Engineer: The target is a DUF4327 family protein from Cyanophyceae: MTQQVTQQVAHPMVKLQRKVSTLVESKILKPSDSIWKIAFLYEDEWPYWKEELTDFGFSMQDPVQDLLVVEAWDDEEE

The starting binder is: SPESEEIKIRLYEELAELLSEIEEMLIEEGDEDEEIYSLIDQAIGAARERDEEALSDLMNRFLNRVIDYTLKKGSPRLRKKIMELMEVDDRLRQ

Co-folded model of the target and the binder:
């Protein structure tokens, strides 16, 4: 049964990335803003996002643009 | 450029003032995390000395703790001041 292949649930960080992209398009965030600014926009999710971003190798002082250009989240063994 | 350096000097001064105000708010709110106070005191000093490298490290360590506190227990007034701090810090690093 391949009609509905739903095992490809988007990586949780892809959801954050899309949300942040929308905020940049809406000019609520600038690409040059630090990732710290996301904390107050997604307060309930921030402890989770911070941990995942840190594990991936981000500093929260990094610009939001660095988050937006990530192409592969689930390939961390590289 | 002399104008760019004057702007940076003003940003360091604004950063030190914001940090001092935030420390007062943390005391008023009864934050008991001694590391937050140690970090913010050091960050104020680094800002006043315009020590870019020290300030960057101290600010990152401070924000890592204070944002967590602010989201769990912080007042709306503290939240607003932390956001002002981050805006100035972002400008300083650009």
């Amino acid at each position: 049964m391949t009609q509905q292949v739903t095992q490809q649930v988007a990586h949780p960080m892809v959801k954050l990335q899309r949300k942040v992209s929308t905020l940049v398009e809406s000019k609520i965030l600038k690409p040059s803003d630090s990732i710290w600014k996301i904390a107050f926009l997604y307060e309930d999710e921030w402890p989770y996002w911070k941990e995942e971003l840190t594990d991936f190798g981000f500093s929260m002082q990094d610009p939001v643009q660095d988050l937006l250009v990530v192409e592969a989240w689930d390939d961390e063994e590289e | 450029s002399p104008e760019s350096e004057e702007i940076k000097i003003r940003l360091y001064e604004e950063l030190a003032e914001l940090l001092s105000e935030i420390e007062e708010m943390l005391i008023e709110e009864g934050d008991e995390d001694e590391e937050i106070y140690s970090l913010i005191d050091q960050a104020i000093g680094a800002a006043r000395e315009r020590d870019e490298e020290a300030l960057s490290d101290l600010m990152n360590r401070f924000l890592n703790r204070v944002i967590d506190y602010t989201l769990k227990k912080g007042s709306p007034r503290l939240r607003k001041k932390i956001m002002e701090l981050m805006e100035v810090d972002d400008r300083l690093r650009q």

Analyst: All structures and binding effects here come from computation rather than measurement.

Engineer: If the R79W+D90H candidate were built, would it beat the starting binder?

Analyst: Probably not; it's predicted to fall far short. Binder Arg79 and Asp90, both on helix 4, form salt bridges with target Glu43 and Lys37, plus hydrogen bonds. The replacements give up those charges and no reliable pose emerges, though I can't apportion the blame.

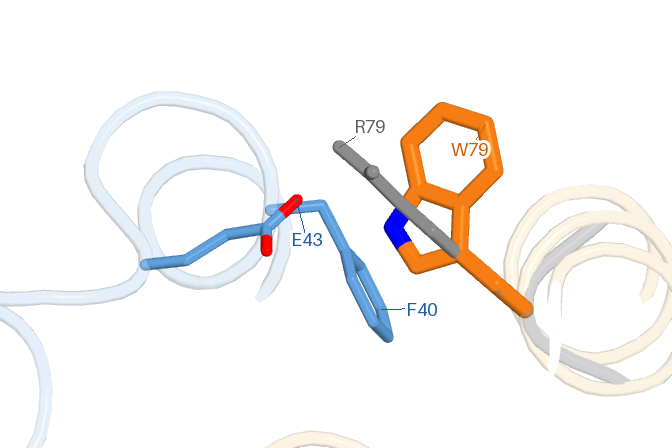
R79W overlaid on the earlier pose near target Phe40 and Glu43, with the old side chain gray, the new orange and target residues blue. Throughout, dashed lines are the polar contacts of just the one model drawn; a bond that most other predictions lack is treated as absent in the text.

Engineer: Is it true that I67Q would leave binding unaffected?

Analyst: No, predicted binding drops sharply, with no convincing pose. Binder Ile67, on helix 3, rests against target Trp36 and Phe40. A polar amide probably suits that aromatic patch poorly.

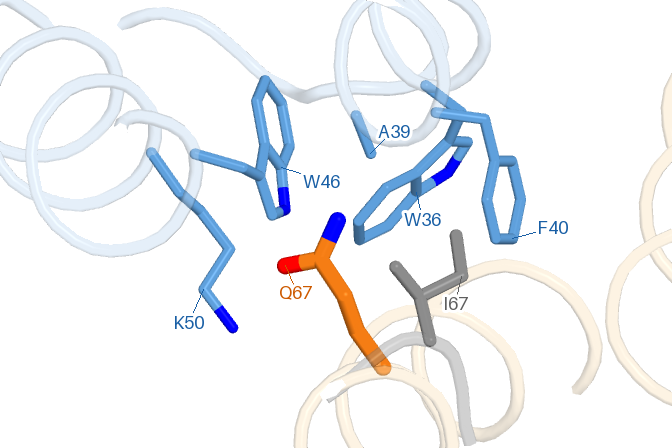
I67Q overlaid on the earlier pose near target Trp36, Ala39 and Phe40.

Engineer: What's your best estimate: does S56R strengthen, weaken or preserve binding?

Analyst: Preserves it, by this estimate. Serine and arginine at this helix 3 position both just graze target Gln61. Binder Arg93 gains hydrogen bonds to target Ser34 and Gln61, without evident benefit. The template, our best design so far, stays unchanged.

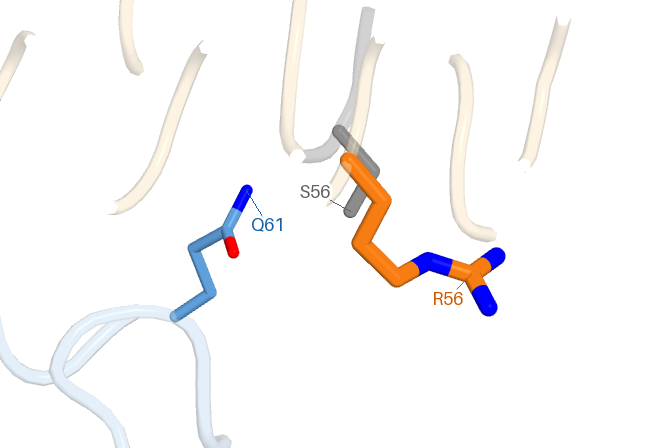
S56R beside target Gln61.

Engineer: Would an L55I candidate outdo the template?

Analyst: Probably not; they're predicted to be even, so leucine stays. Neither side chain makes lasting target contact from this spot on helix 3.

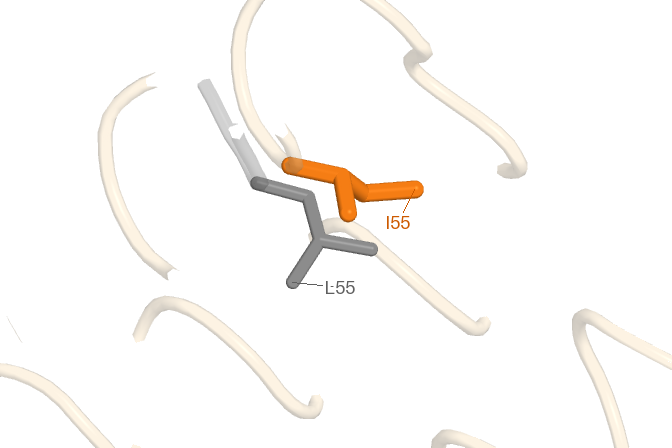
L55I, with no target residue close enough to draw.

Engineer: Would E13A+N64G leave binding as it is?

Analyst: No, predicted binding rises, and this becomes the template. Binder position 13, on helix 1, stays off the interface. On helix 3, Asn64's backbone-mediated hydrogen bond with target Lys50 gives way to glycine's light touch on Trp36 and Lys50. Binder Ser56 and Asn60 gain hydrogen bonds to target Gln61 and Trp36, respectively. Glycine may let the helix settle better, but neither substitution can be credited alone.

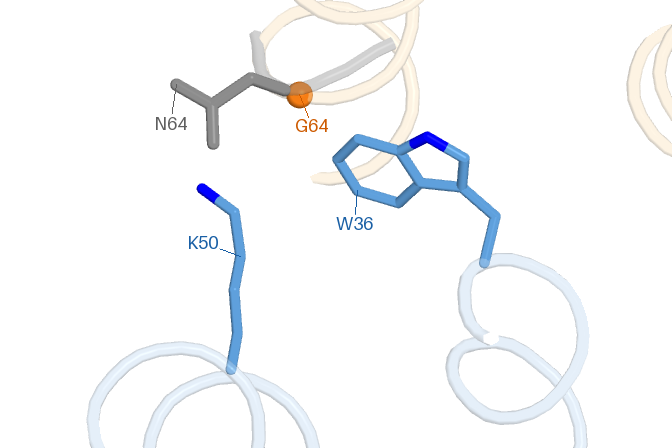
N64G near target Trp36 and Lys50.

Engineer: Does I82Y+E87R strengthen, weaken or preserve binding?

Analyst: Weakens it greatly, by this estimate, leaving no dependable pose. On helix 4, binder Ile82 contacts target Phe40, while Glu87 pairs with target Lys30 and Lys37. Tyrosine could crowd the ring, and arginine could repel the lysines.

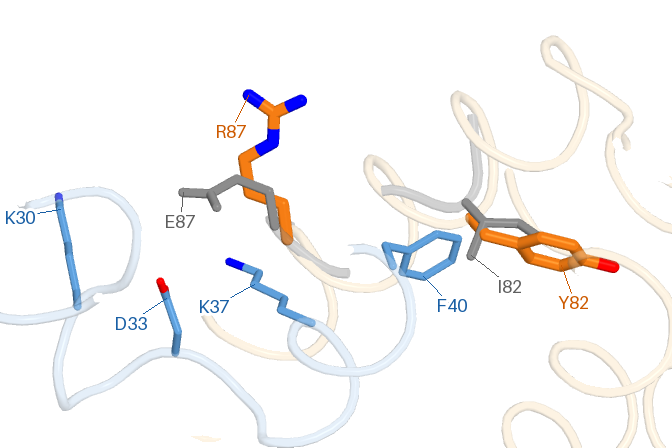
I82Y+E87R near target Lys30, Asp33, Lys37 and Phe40.

Engineer: Suppose N60T+R79N were built. Would it beat the template?

Analyst: Probably not; it's predicted to trail badly, without a credible pose. Binder Asn60 hydrogen-bonds to target Trp36, and Arg79 pairs with target Glu43. Threonine may miss the former, and asparagine lacks the charge for the latter.

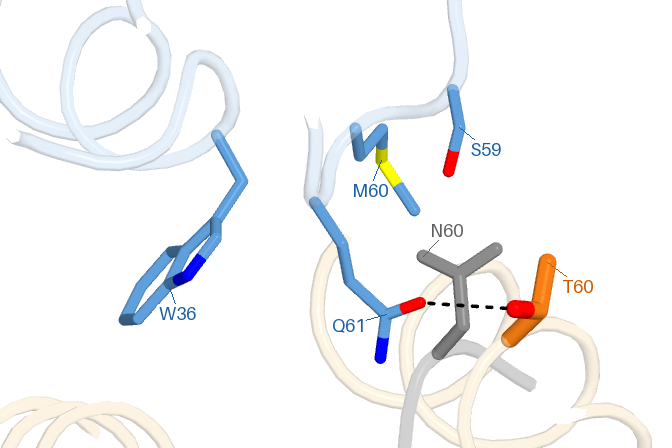
N60T near target Trp36, Ser59, Met60 and Gln61.

Engineer: Is binding indifferent to R93K?

Analyst: No, it's predicted to drop steeply. Binder Arg93, late in helix 4, lies against target Gln61. Lysine only brushes Gln61 and Ser34, and binder Asp90 loses its packing against target Asp33 and Ser34. The charge is unchanged, so arginine's broad, flat tip may be what matters.

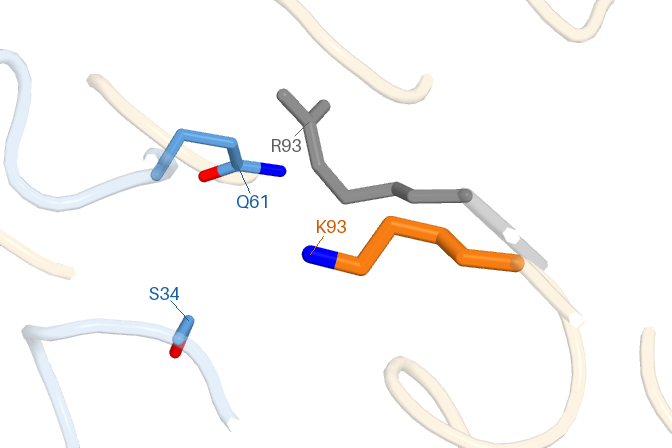
R93K near target Ser34 and Gln61.

Engineer: What's your estimate for L63I: stronger, weaker or unchanged?

Analyst: Much weaker, as modelled. Binder Leu63, on helix 3, contacts target Trp36, whereas isoleucine meets Met60 and Gln61. New polar contacts appear elsewhere, but the hydrogen bonds from binder Ser56 to Gln61 and Asn60 to Trp36 vanish. Branching near the backbone apparently changes the fit.

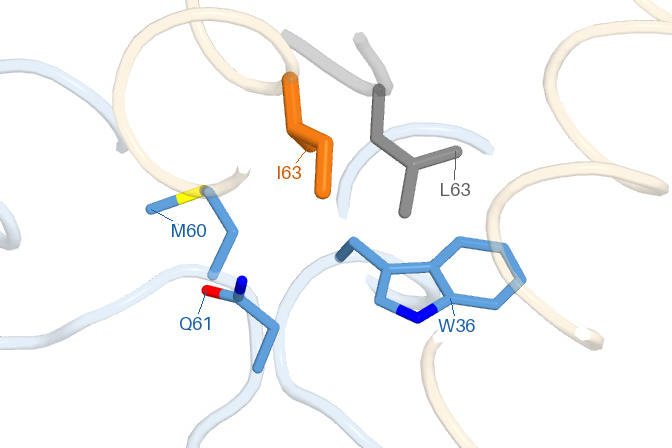
L63I near target Trp36, Met60 and Gln61.

Engineer: Would an E87Q candidate bind better than the template?

Analyst: Probably not; it's predicted to fall short. Binder Glu87's salt bridges with target Lys30 and Lys37 dwindle to a faint touch on Lys37. That attraction seems to outweigh repulsion from nearby target Asp33.

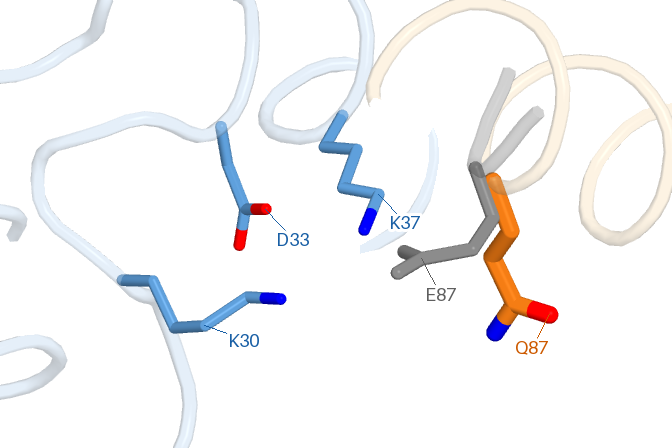
E87Q near target Lys30, Asp33 and Lys37.

Engineer: Is it true that G64W would make no difference?

Analyst: No, predicted binding drops. Where binder glycine hardly touches, tryptophan spreads across target Trp46, Lys50, Thr54, Ser59 and Met60. But binder Asn60 switches from target Trp36 to Ser59 and Met60, and Ser56 lets go of target Gln61. The added bulk seems to displace more useful contacts.

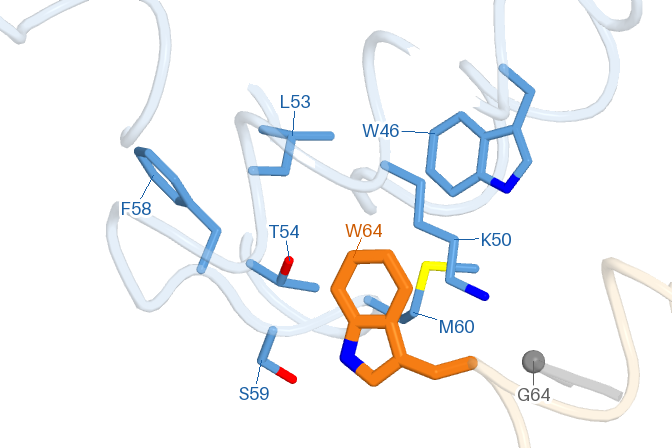
G64W near target Trp46, Lys50, Thr54, Ser59 and Met60.

Engineer: Would you estimate that T70Y strengthens, weakens or preserves binding?

Analyst: Strengthens, by this estimate, so it becomes the template. Binder Thr70, on helix 3, reaches only target Phe40. Tyrosine keeps that contact and also lies against Glu43, hydrogen-bonding to it, while binder Arg79 regains a hydrogen bond to Phe40's backbone. These gains apparently outweigh losing binder Leu71's contact with Phe40 and Asp90's salt bridge to target Lys37.

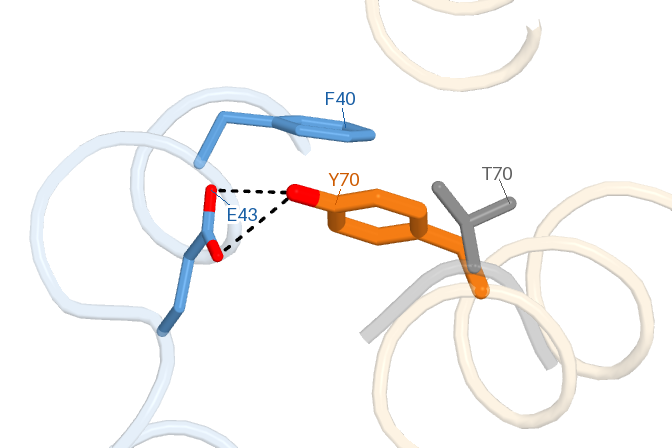
T70Y near target Phe40 and Glu43.

Engineer: If built, would R93N surpass the template?

Analyst: Probably not; it's predicted to do worse. Binder Arg93's contact with target Gln61 disappears, presumably because asparagine is too short.

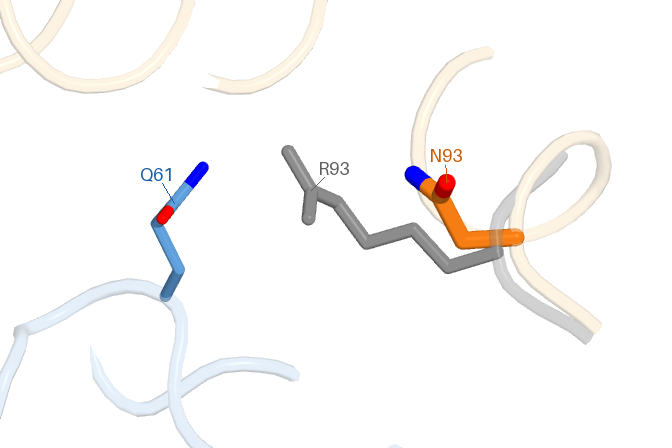
R93N near target Gln61.

Engineer: Would R93T leave binding untouched?

Analyst: No, the predicted drop is large. Threonine also loses target Gln61, though the contacts don't explain why it fares worse than asparagine.

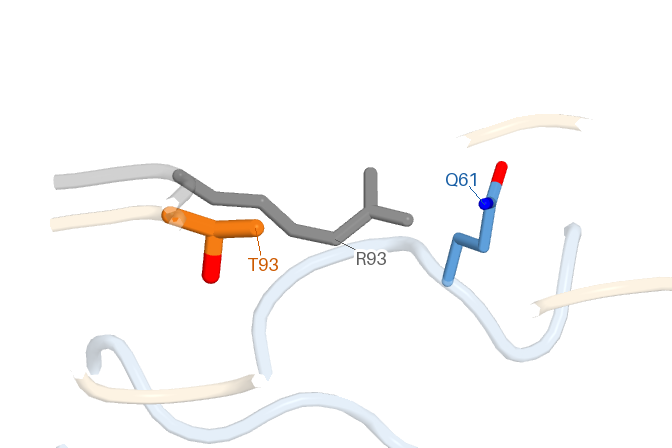
R93T near target Gln61.

Engineer: And does Y70K+R79N strengthen, weaken or preserve binding?

Analyst: Weakens it greatly, by this estimate. Binder Lys70 makes no lasting target contact, and Asn79 still touches target Phe40 but loses the hydrogen bond and salt bridge. Neither holds target Glu43 any longer, which plausibly explains the decline.

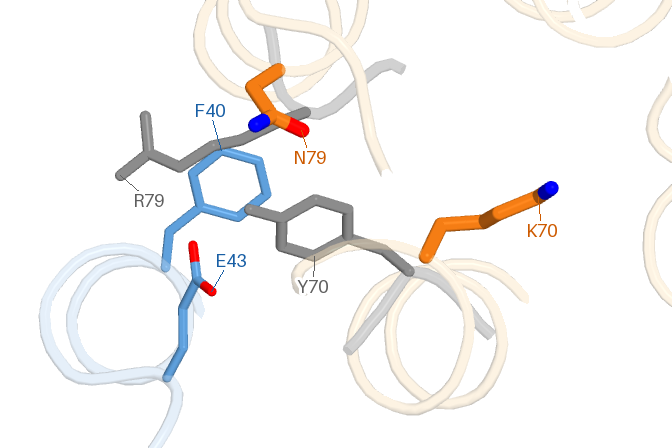
Y70K+R79N near target Phe40 and Glu43.

Engineer: Assuming M86I were built, would it beat the template?

Analyst: Most likely, yes; the prediction makes it the new template. On helix 4, isoleucine meets target Trp36, Lys37 and Phe40 just as methionine does, and binder Asp90 recovers its salt bridge with Lys37. A stiffer, more compact side chain may fit better here.

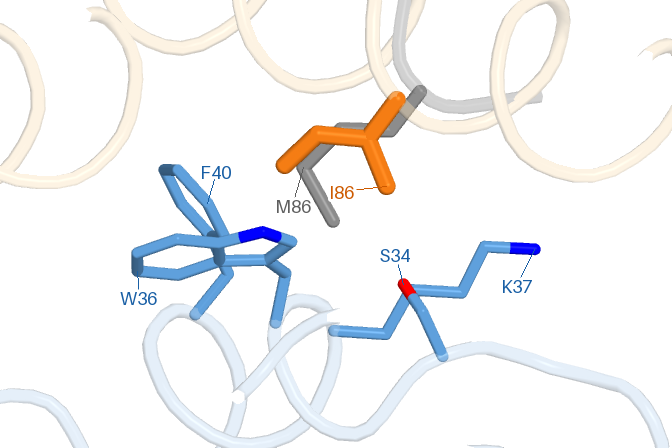
M86I near target Ser34, Trp36, Lys37 and Phe40.

Engineer: Is it true that L71Q+R93H wouldn't affect binding?

Analyst: No, predicted binding falls sharply. Binder Leu71, on helix 3, sits against target Glu43 and Trp46, which glutamine merely skims. His93 scarcely reaches target Gln61, and binder Tyr70 loses Glu43. Either substitution could be responsible.

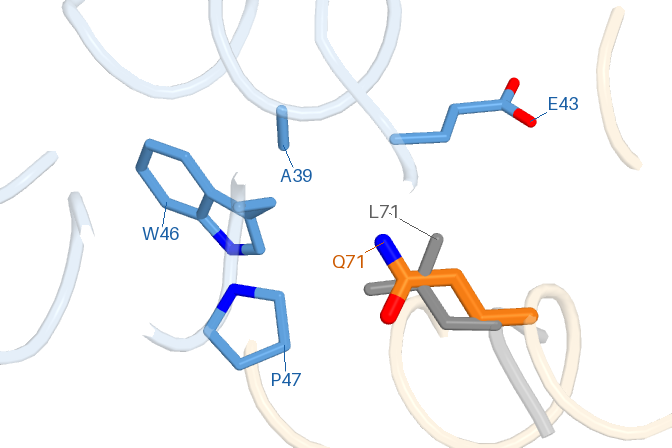
L71Q near target Ala39, Glu43, Trp46 and Pro47.

Engineer: Which design comes out best overall?

Analyst: The one carrying E13A+N64G+T70Y+M86I, predicted to bind far better than the start, with a confidently modelled interface: SPESEEIKIRLYAELAELLSEIEEMLIEEGDEDEEIYSLIDQAIGAARERDEEALSDLMNRFLGRVIDYYLKKGSPRLRKKIMELIEVDDRLRQ

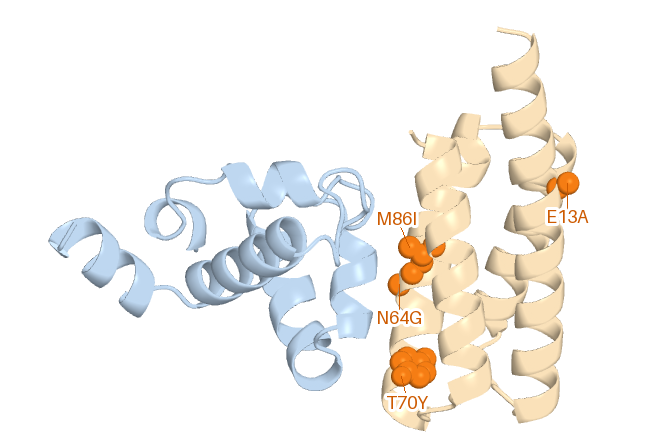
The final complex, with the target pale blue, the binder pale orange and side chains that differ from the start as orange spheres.

Engineer: So what does this target want from a binder?

Analyst: The predictions favor covering target Trp36 and Phe40 with nonpolar side chains from helices 3 and 4: binder Leu63, Ile67, Ile82, Met83 and Ile86, with Leu71 against target Trp46. Shape matters, since isoleucine helps at 86 but hurts at 63.

Around that core, they favor binder Tyr70 and Arg79 holding target Glu43, acidic Glu87 and Asp90 facing target Lys37, and Arg93 against target Gln61. Binder Ser56 and Asn60 add hydrogen bonds to Gln61 and Trp36, and glycine is preferred to tryptophan at 64.

They argue against a polar residue at 67, bulk at 64, removing the charge at 87 or replacing Arg93, even with lysine. Changes at 60, 71, 79, 82 and 90 lose only in pairs, so the case for each is less certain.